Biochemist: A tyrosine sits on one of the target's helices, near a loop and a strand edge that also belong to the site. What are the two proteins?

Structural biologist: The target is an mRNA interferase from Actinomycetota, possibly just one domain of it, and the binder is a 92-residue helical minibinder. Every structure and binding outcome here is computed, and none is measured.

Biochemist: Then this is the target: MASELRRGSVLWAELDPVRGREQSGRRPVLVVAGDLYLEQADTLAIVVPATTNDRGWPNHVPLSGPGLTLPTRTLAMTEQPRTITRERLFDHAGMVDAATMREVDRWLRDFLGLAGA

And this is the starting binder: MTIEELFEESSEELELALLALQNYGATPAFKDQLRAAFRRRLEEHRDEIEEELRKHSGDPRAARKIIAKIIAEIIEAAVDELERQAAARRAQ

Modelled complex:
């Protein structure tokens, strides 16, 4: 099932109470690990969970891209990057566009405190 | 690409992976141990990384793959350890 896991992929993930903290159940996630990391870490991915609950926070970035199959407006919660096992990933929902990834990257770098991000 | 630029880029990739350990309860001290392990692994592989850059006329893809493997191995071991610690706490 792990064909086409790339940075920017959107998939559904099973986040259960034992492994998920505040975000349990089935929900979309955005893959933010780099492609070479994904090649080398064959059991892990780094993802950002997404929500349909838009509270107007600027670091919750709308997922946008041609071919996304999400039924409702969905936002990446960029403050919550998580490492998960790939066994939790199912049902590929498409890819976000480059503009979306740039905005997500901007917020991730803000949380890391990196200058010139 | 210079090896200095590559190492700086790689440090940013490590920091994202460390942030993504927050849901496993990684402490600042544990993250510092992982940073130190990463620096040691980079120095151990420095000659190999430089050779890959030279061998491919400065194209960093092969060198980046070596470094990505180092990061992945560190993070896989870290997840295993943090899960083991959580299971031990639950058993109390």
């Amino acid at each position: 099932m792990a064909s086409e896991l790339r940075r920017g992929s959107v998939l559904w993930a099973e986040l259960d109470p034992v492994r998920g903290r505040e975000q349990s159940g089935r929900r979309p996630v955005l893959v933010v690990a780099g492609d070479l990391y994904l090649e080398q870490a064959d059991t892990l991915a780094i993802v950002v969970p997404a929500t349909t609950n838009d509270r107007g926070w600027p670091n919750h970035v709308p997922l946008s891209g041609p071919g996304l199959t999400l039924p409702t407006r969905t936002l990446a919660m960029t403050e919550q990057p998580r490492t998960i096992t790939r066994e939790r990933l199912f049902d590929h929902a498409g890819m976000v566009d480059a503009a979306t990834m740039r905005e997500v990257d901007r917020w991730l770098r803000d949380f890391l405190g990196l200058a010139g991000a | 690409m210079t090896i200095e630029e590559l190492f700086e880029e790689s440090s940013e990739e490590l920091e994202l992976a460390l942030l993504a350990l927050q849901n496993y309860g990684a402490t600042p001290a544990f993250k510092d141990q992982l940073r130190a392990a990463f620096r040691r692994r980079l120095e151990e592989h420095r000659d190999e990384i430089e050779e890959e850059l030279r061998k491919h006329s400065g194209d960093p893809r092969a060198a980046r793959k070596i470094i990505a493997k180092i990061i992945a191995e560190i993070i896989e071991a870290a997840v295993d350890e943090l899960e083991r610690q959580a299971a031990a706490r639950r058993a109390q």

How do they meet?

Structural biologist: The binder's first helix lies against the target's Pro81, Arg82, Thr83 and several leucines. Its third helix covers the target's Leu36, Tyr37, Gln40 and Leu44. All mutations are in the binder, and each variant is built on and compared with the reference, the best design so far.

Biochemist: Would Tyr24→Phe/Arg61→Lys count as affinity-maturing?

Structural biologist: No, predicted affinity erodes sharply. Tyr24 rests against the target's Thr83, whereas Phe, lacking the hydroxyl, only grazes it. Arg61 and its replacement both just brush the target's Leu36. The looser contact at 24 may matter, but the mutations aren't separated.

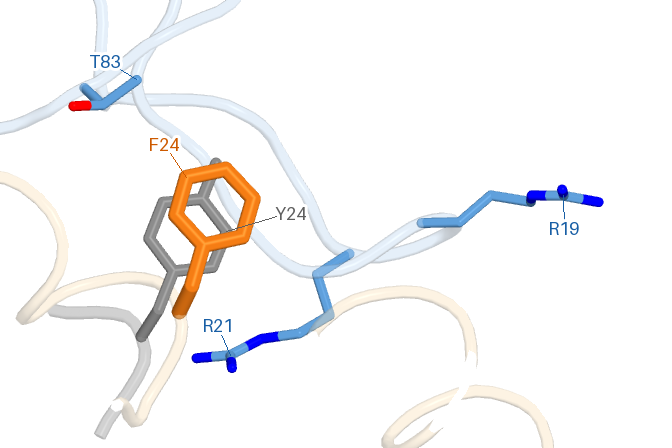
Tyr24→Phe near the target's Arg19, Arg21 and Thr83, with the old side chain gray, the new one orange and target residues blue. Each close-up shows one of several predicted models, with close polar atoms joined by dashes; a bond that most other predictions lack is treated as absent in the text.

Biochemist: Does Ala20→Met/Lys69→Leu increase binding, decrease it or leave it unchanged?

Structural biologist: A large predicted decrease, with no reliable pose. Ala20 nestles against the target's Ile46, Pro81 and Arg82, and its backbone hydrogen-bonds to Thr83. Methionine probably needs more room than that close approach allows. Leucine also puts a purely hydrophobic side chain where Lys69 meets the target's polar Gln40.

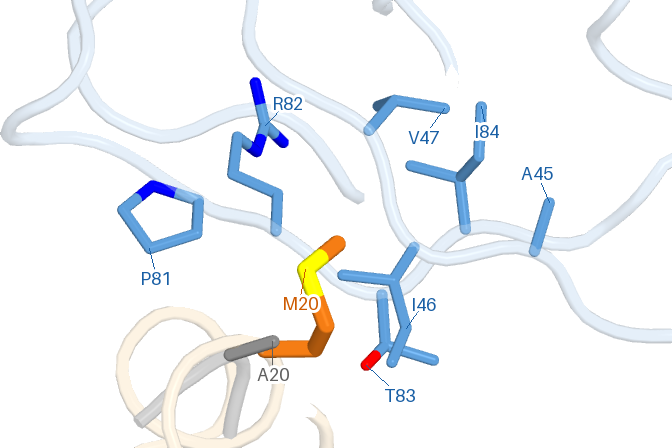
Ala20→Met, overlaid on the earlier pose, among the target's Ile46, Pro81, Arg82 and Thr83.

Biochemist: Summarise the consequence of Glu15→Val/Ile71→Met.

Structural biologist: Reduced binding is predicted. Position 15 still touches the target's Leu112 and position 71 its Tyr37, while the binder's Leu16 gains contact with Leu112. The contacts don't explain the loss.

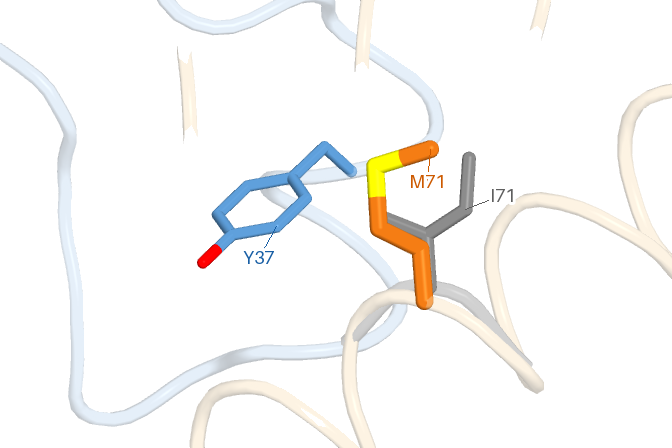
Ile71→Met beside the target's Tyr37.

Biochemist: Plainly, does Tyr24→Lys/Arg64→Tyr help or harm?

Structural biologist: It harms modelled binding badly. Lysine gives up most of the ring's contact with the target's Thr83, while Tyr64 lies on Leu36 as the arginine does. The binder's Glu13 gains a hydrogen bond to the target's Gly34 backbone, and Leu16 reaches Val32 and Ile46, evidently without compensating.

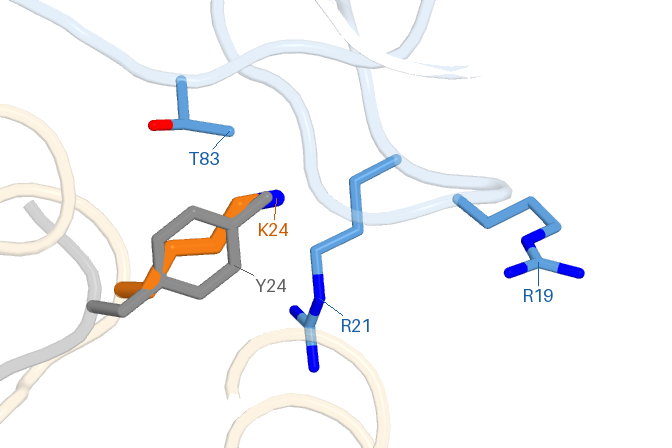
Tyr24→Lys near the target's Arg19, Arg21 and Thr83.

Biochemist: Is Gln22→Arg/Ile75→Leu a maturing change?

Structural biologist: No, computed affinity falls steeply, and the binder has no trustworthy placement. Gln22 only skims the target's Glu79, Gln80 and Pro81, and Ile75 its Tyr37 and Leu44. Such light contacts leave the cause unclear.

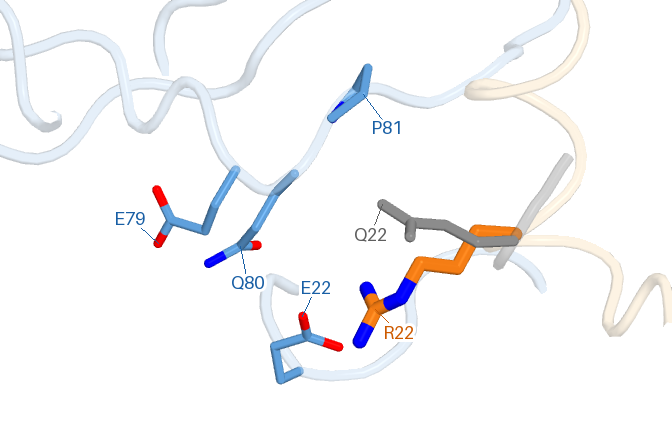
Gln22→Arg, overlaid on the earlier pose, near the target's Glu22, Glu79, Gln80 and Pro81.

Biochemist: How would you classify the effect of Glu12→Pro/Ile75→Met?

Structural biologist: Predicted binding increases, and this becomes the reference. Proline keeps the contact with the target's Leu114, replacing a charge beside a hydrophobic residue. Met75 settles against the target's Tyr37, which isoleucine hardly reaches, and a flexible sulfur-bearing chain suits an aromatic ring. The binder's Ala20 also gains packing on Thr83, and Glu76 a hydrogen bond to the target's Thr43. Either mutation could be responsible.

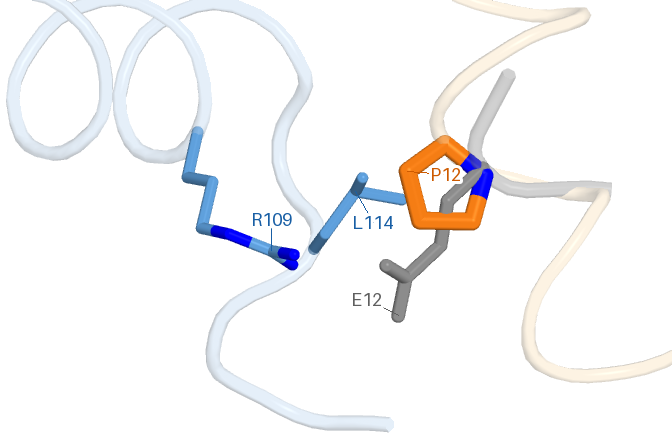
Glu12→Pro near the target's Arg109 and Leu114.

Biochemist: What does Ala17→Asp/Ala68→Arg mean for binding?

Structural biologist: It's predicted to be greatly reduced, and the pose becomes uncertain. Ala17 lies at the fringe of the target's Ile46 and Thr83, and Ala68 sits on Leu36. Both mutations bring charge and bulk toward hydrophobic side chains, which plausibly keeps the helices from seating.

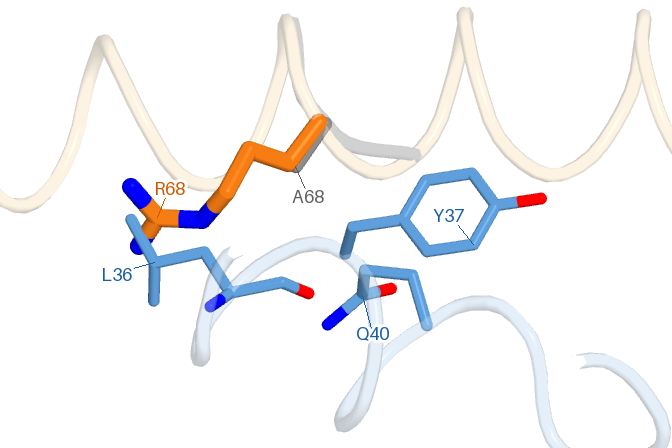
Ala68→Arg, overlaid on the earlier pose, near the target's Leu36, Tyr37 and Gln40.

Biochemist: Help or harm from Leu16→Ile/Ala68→Gln?

Structural biologist: Considerable harm in the prediction, with no dependable pose. In the reference, Leu16 contacts the target's Val32 and Pro81, and isoleucine's branching near the backbone may fit there less well. Glutamine is neutral, so if position 68 is at fault, size against Leu36 is a likelier cause than charge.

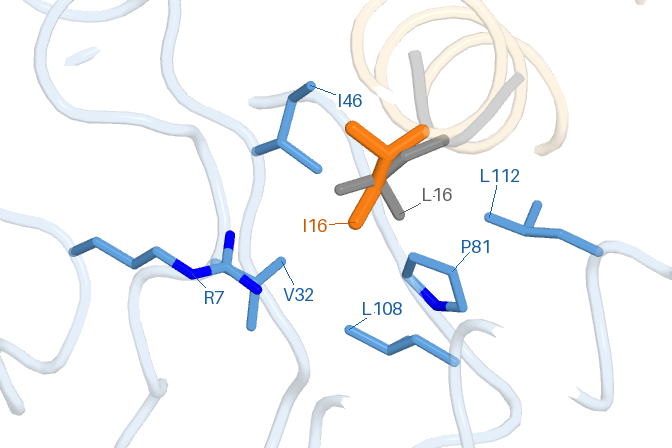
Leu16→Ile, overlaid on the earlier pose, near the target's Val32, Ile46, Pro81, Leu108 and Leu112.

Biochemist: Would Tyr24→Trp/Lys65→Arg mature affinity?

Structural biologist: Yes, predicted affinity improves, and both mutations join Pro12 and Met75 in the new reference. Tyr24 simply packs against the target's Thr83, whereas Trp hydrogen-bonds to its backbone, presumably through the indole NH. Arg65 keeps lysine's contact with the target's Gln40 and adds a salt bridge to Glu39. The binder's Ala20 loses contact with Ile46, but the two new polar bonds may together outweigh that.

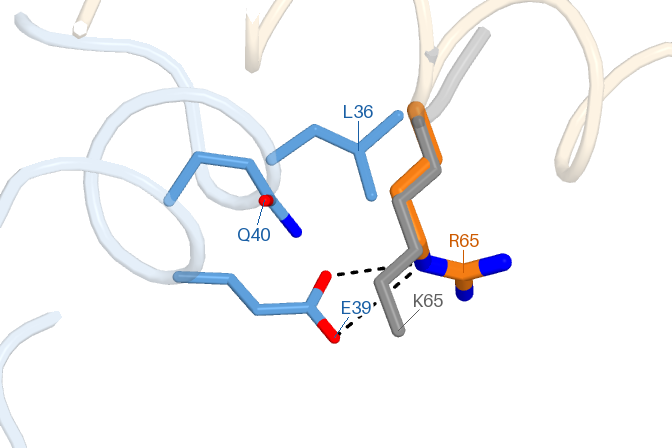
Lys65→Arg near the target's Leu36, Glu39 and Gln40.

Biochemist: Is binding increased, decreased or unchanged with Pro12→Val/Ala20→Leu?

Structural biologist: Strongly decreased, as modelled, and no convincing pose emerges. Pro12 lies on the target's Leu114, and valine is similarly hydrophobic. I suspect Leu20 more, since, like methionine, it adds bulk where the binder's backbone bonds to Thr83, though neither is tested alone.

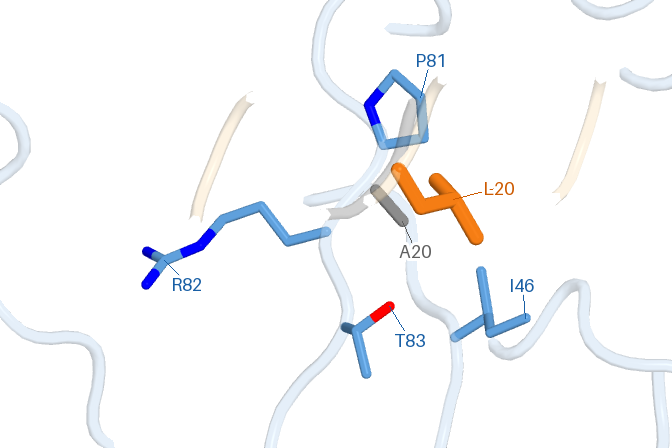
Ala20→Leu beside the target's Ile46, Pro81, Arg82 and Thr83.

Biochemist: Sum up Asn23→Leu/Arg61→Lys for me.

Structural biologist: Much weaker predicted binding, and the binder shifts. Asn23 lies against the target's Arg82 and hydrogen-bonds to the Thr83 backbone. Leucine's side chain cannot make that bond, and it ends up against Glu79, Pro81 and Phe111. Lys61 loses arginine's hold on the target's Leu36, and Arg65 comes off Gln40. New hydrophobic contacts apparently don't replace a polar anchor.

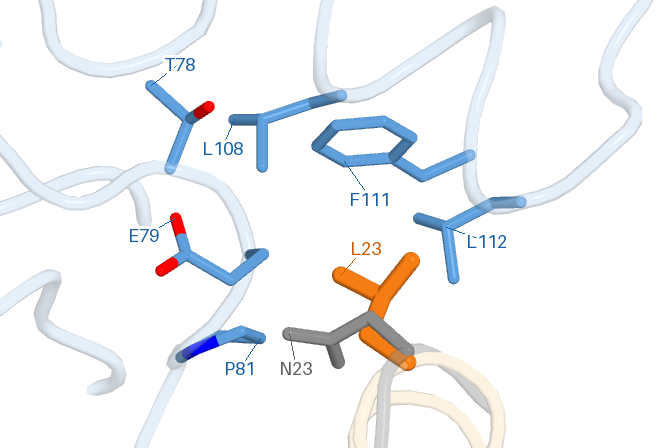
Asn23→Leu, with the old binder overlaid on the new pose, near the target's Glu79, Pro81, Phe111 and Leu112.

Biochemist: Does Lys69→His/Glu76→Leu help or harm?

Structural biologist: It's expected to harm binding severely. In the reference, Glu76 hydrogen-bonds to the backbone of the target's Asp42, Thr43 and Leu44, and to the Thr43 side chain. Leucine merely touches Ala41 and Leu44, and losing that network is the likeliest cost. His69 trades packing on Gln40 for a hydrogen bond. The binder's Ala20 regains Ile46, but Arg65 leaves Gln40 and Ala72 leaves Tyr37.

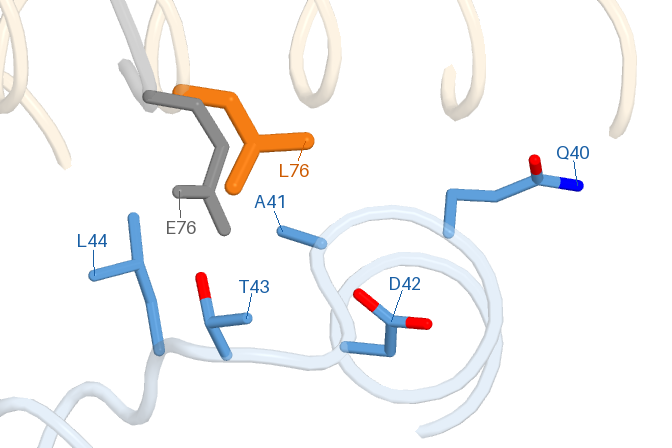
Glu76→Leu beside the target's Gln40, Ala41, Asp42, Thr43 and Leu44.

Biochemist: Could Lys69→Leu/Met75→Phe be called affinity-maturing?

Structural biologist: No, modelled affinity drops heavily, without a credible pose. Leucine again replaces the lysine lying on the target's Gln40. Met75 now only brushes Tyr37, Leu44 and Thr83, and a rigid ring might not fit between them, but the blame can't be assigned.

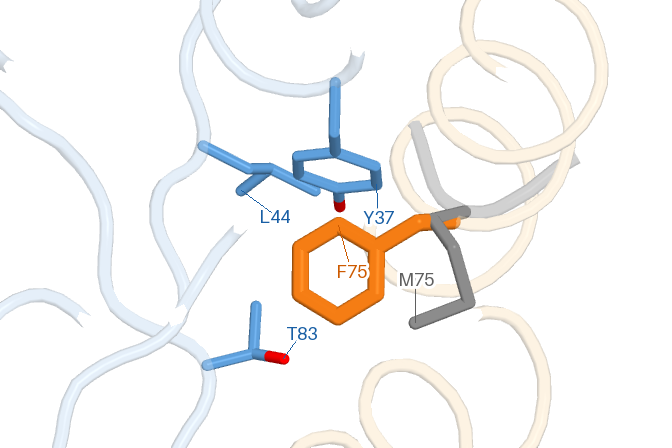
Met75→Phe, overlaid on the earlier pose, near the target's Tyr37, Leu44 and Thr83.

Biochemist: Classify Trp24→Arg/Ser57→Pro.

Structural biologist: Predicted binding is much decreased, and the placement is unresolved. Arginine removes the indole that bonds to the target's Thr83 backbone. It can donate hydrogen bonds too, but like lysine it is flexible and charged, so an aromatic donor may be what suits this spot. Ser57 is in a binder loop with no lasting target contact, so any effect of proline is probably indirect.

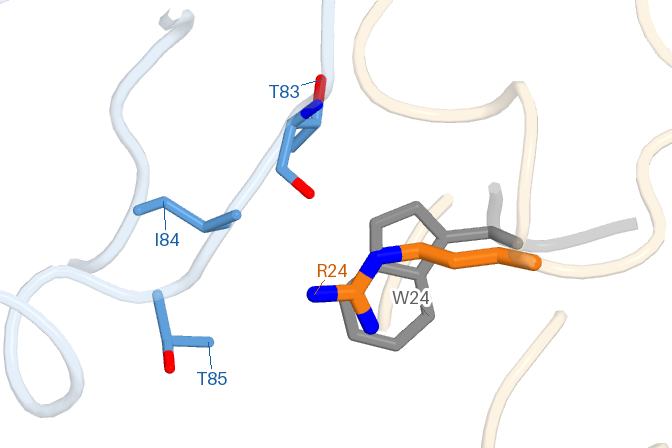
Trp24→Arg, overlaid on the earlier pose, beside the target's Thr83, Ile84 and Thr85.

Biochemist: What's the binding consequence of Leu16→Met/Ala68→His?

Structural biologist: A large computed reduction, with no well-defined pose. Leu16 rests on the target's Pro81, and methionine changes that shape. Histidine, like arginine and glutamine, may be too large where Ala68 meets Leu36, though each comes with a second mutation.

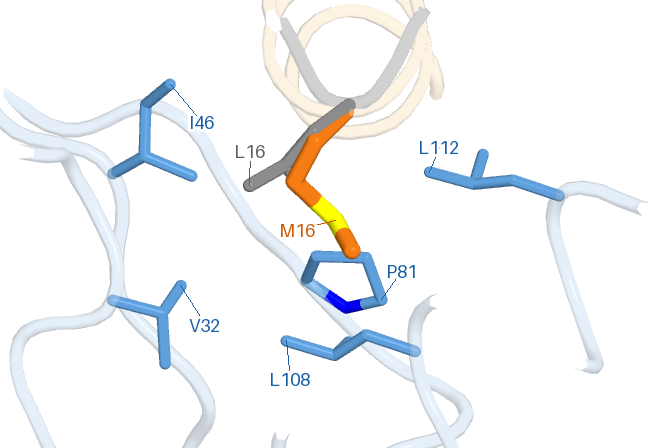
Leu16→Met, overlaid on the earlier pose, near the target's Val32, Ile46, Pro81, Leu108 and Leu112.

Biochemist: Tell me plainly whether Lys69→Thr/Glu76→Ser helps or harms.

Structural biologist: It harms predicted binding greatly. Thr69 touches the target's Gln40 and adds a hydrogen bond to it, but Ser76 barely reaches Leu44 and makes none of glutamate's bonds. Again the binder's Arg65 loses Gln40 and Ala72 loses Tyr37. With both serine and leucine faring poorly, position 76 seems to need reach as well as polarity.

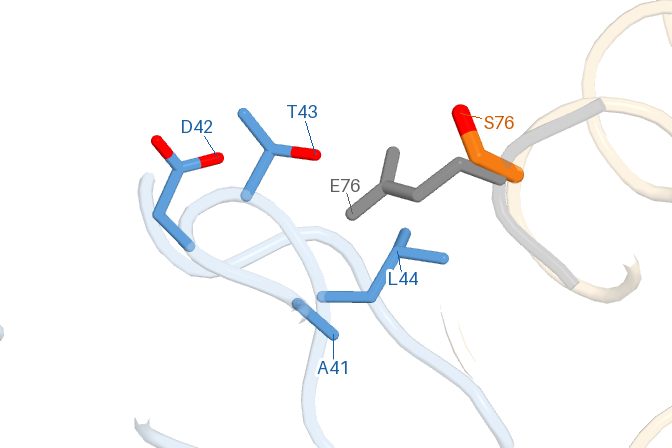
Glu76→Ser beside the target's Ala41, Asp42, Thr43 and Leu44.

Biochemist: Which design comes out best overall?

Structural biologist: The one carrying Glu12→Pro/Tyr24→Trp/Lys65→Arg/Ile75→Met. It is predicted to bind far better than the start, with a confidently modelled interface. Its sequence is: MTIEELFEESSPELELALLALQNWGATPAFKDQLRAAFRRRLEEHRDEIEEELRKHSGDPRAARRIIAKIIAEIMEAAVDELERQAAARRAQ

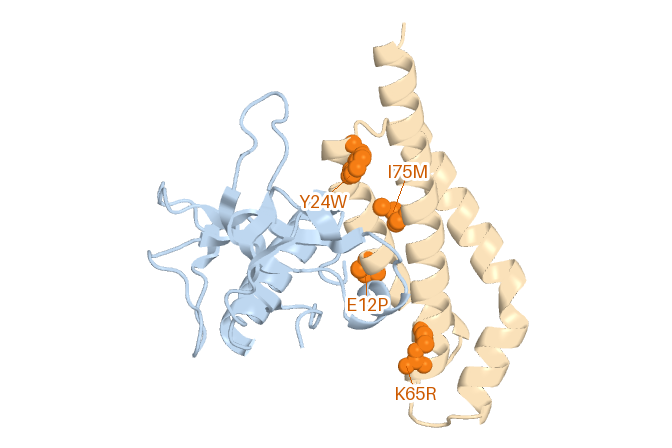
The final complex, with the target pale blue, the binder pale orange and side chains that differ from the start as orange spheres.

Biochemist: So what does this target want from a binder?

Structural biologist: The predictions favor hydrogen bonds to two stretches of its backbone. At the target's Thr83, that means a small Ala20 allowing close approach, a polar Asn23 and an aromatic donor, Trp24. At the target's Asp42 to Leu44, it means the long carboxylate side chain of Glu76.

Around those anchors, they favor Pro12, Leu16 and Leu19 on the hydrophobic surface formed by the target's Leu114, Pro81 and Leu112. On the third helix, they favor small Ala68 and Ala72 against the target's Leu36 and Tyr37, Ile71 and a flexible Met75 near that tyrosine, and long basic residues at 61, 65 and 69 along Leu36, Glu39 and Gln40.

Since the mutations all come in pairs, each preference is an inference. Still, the predictions argue against bulk at 20 or 68, charge at 24, and giving up the hydrogen bonds at 23 or 76 for hydrophobic contact.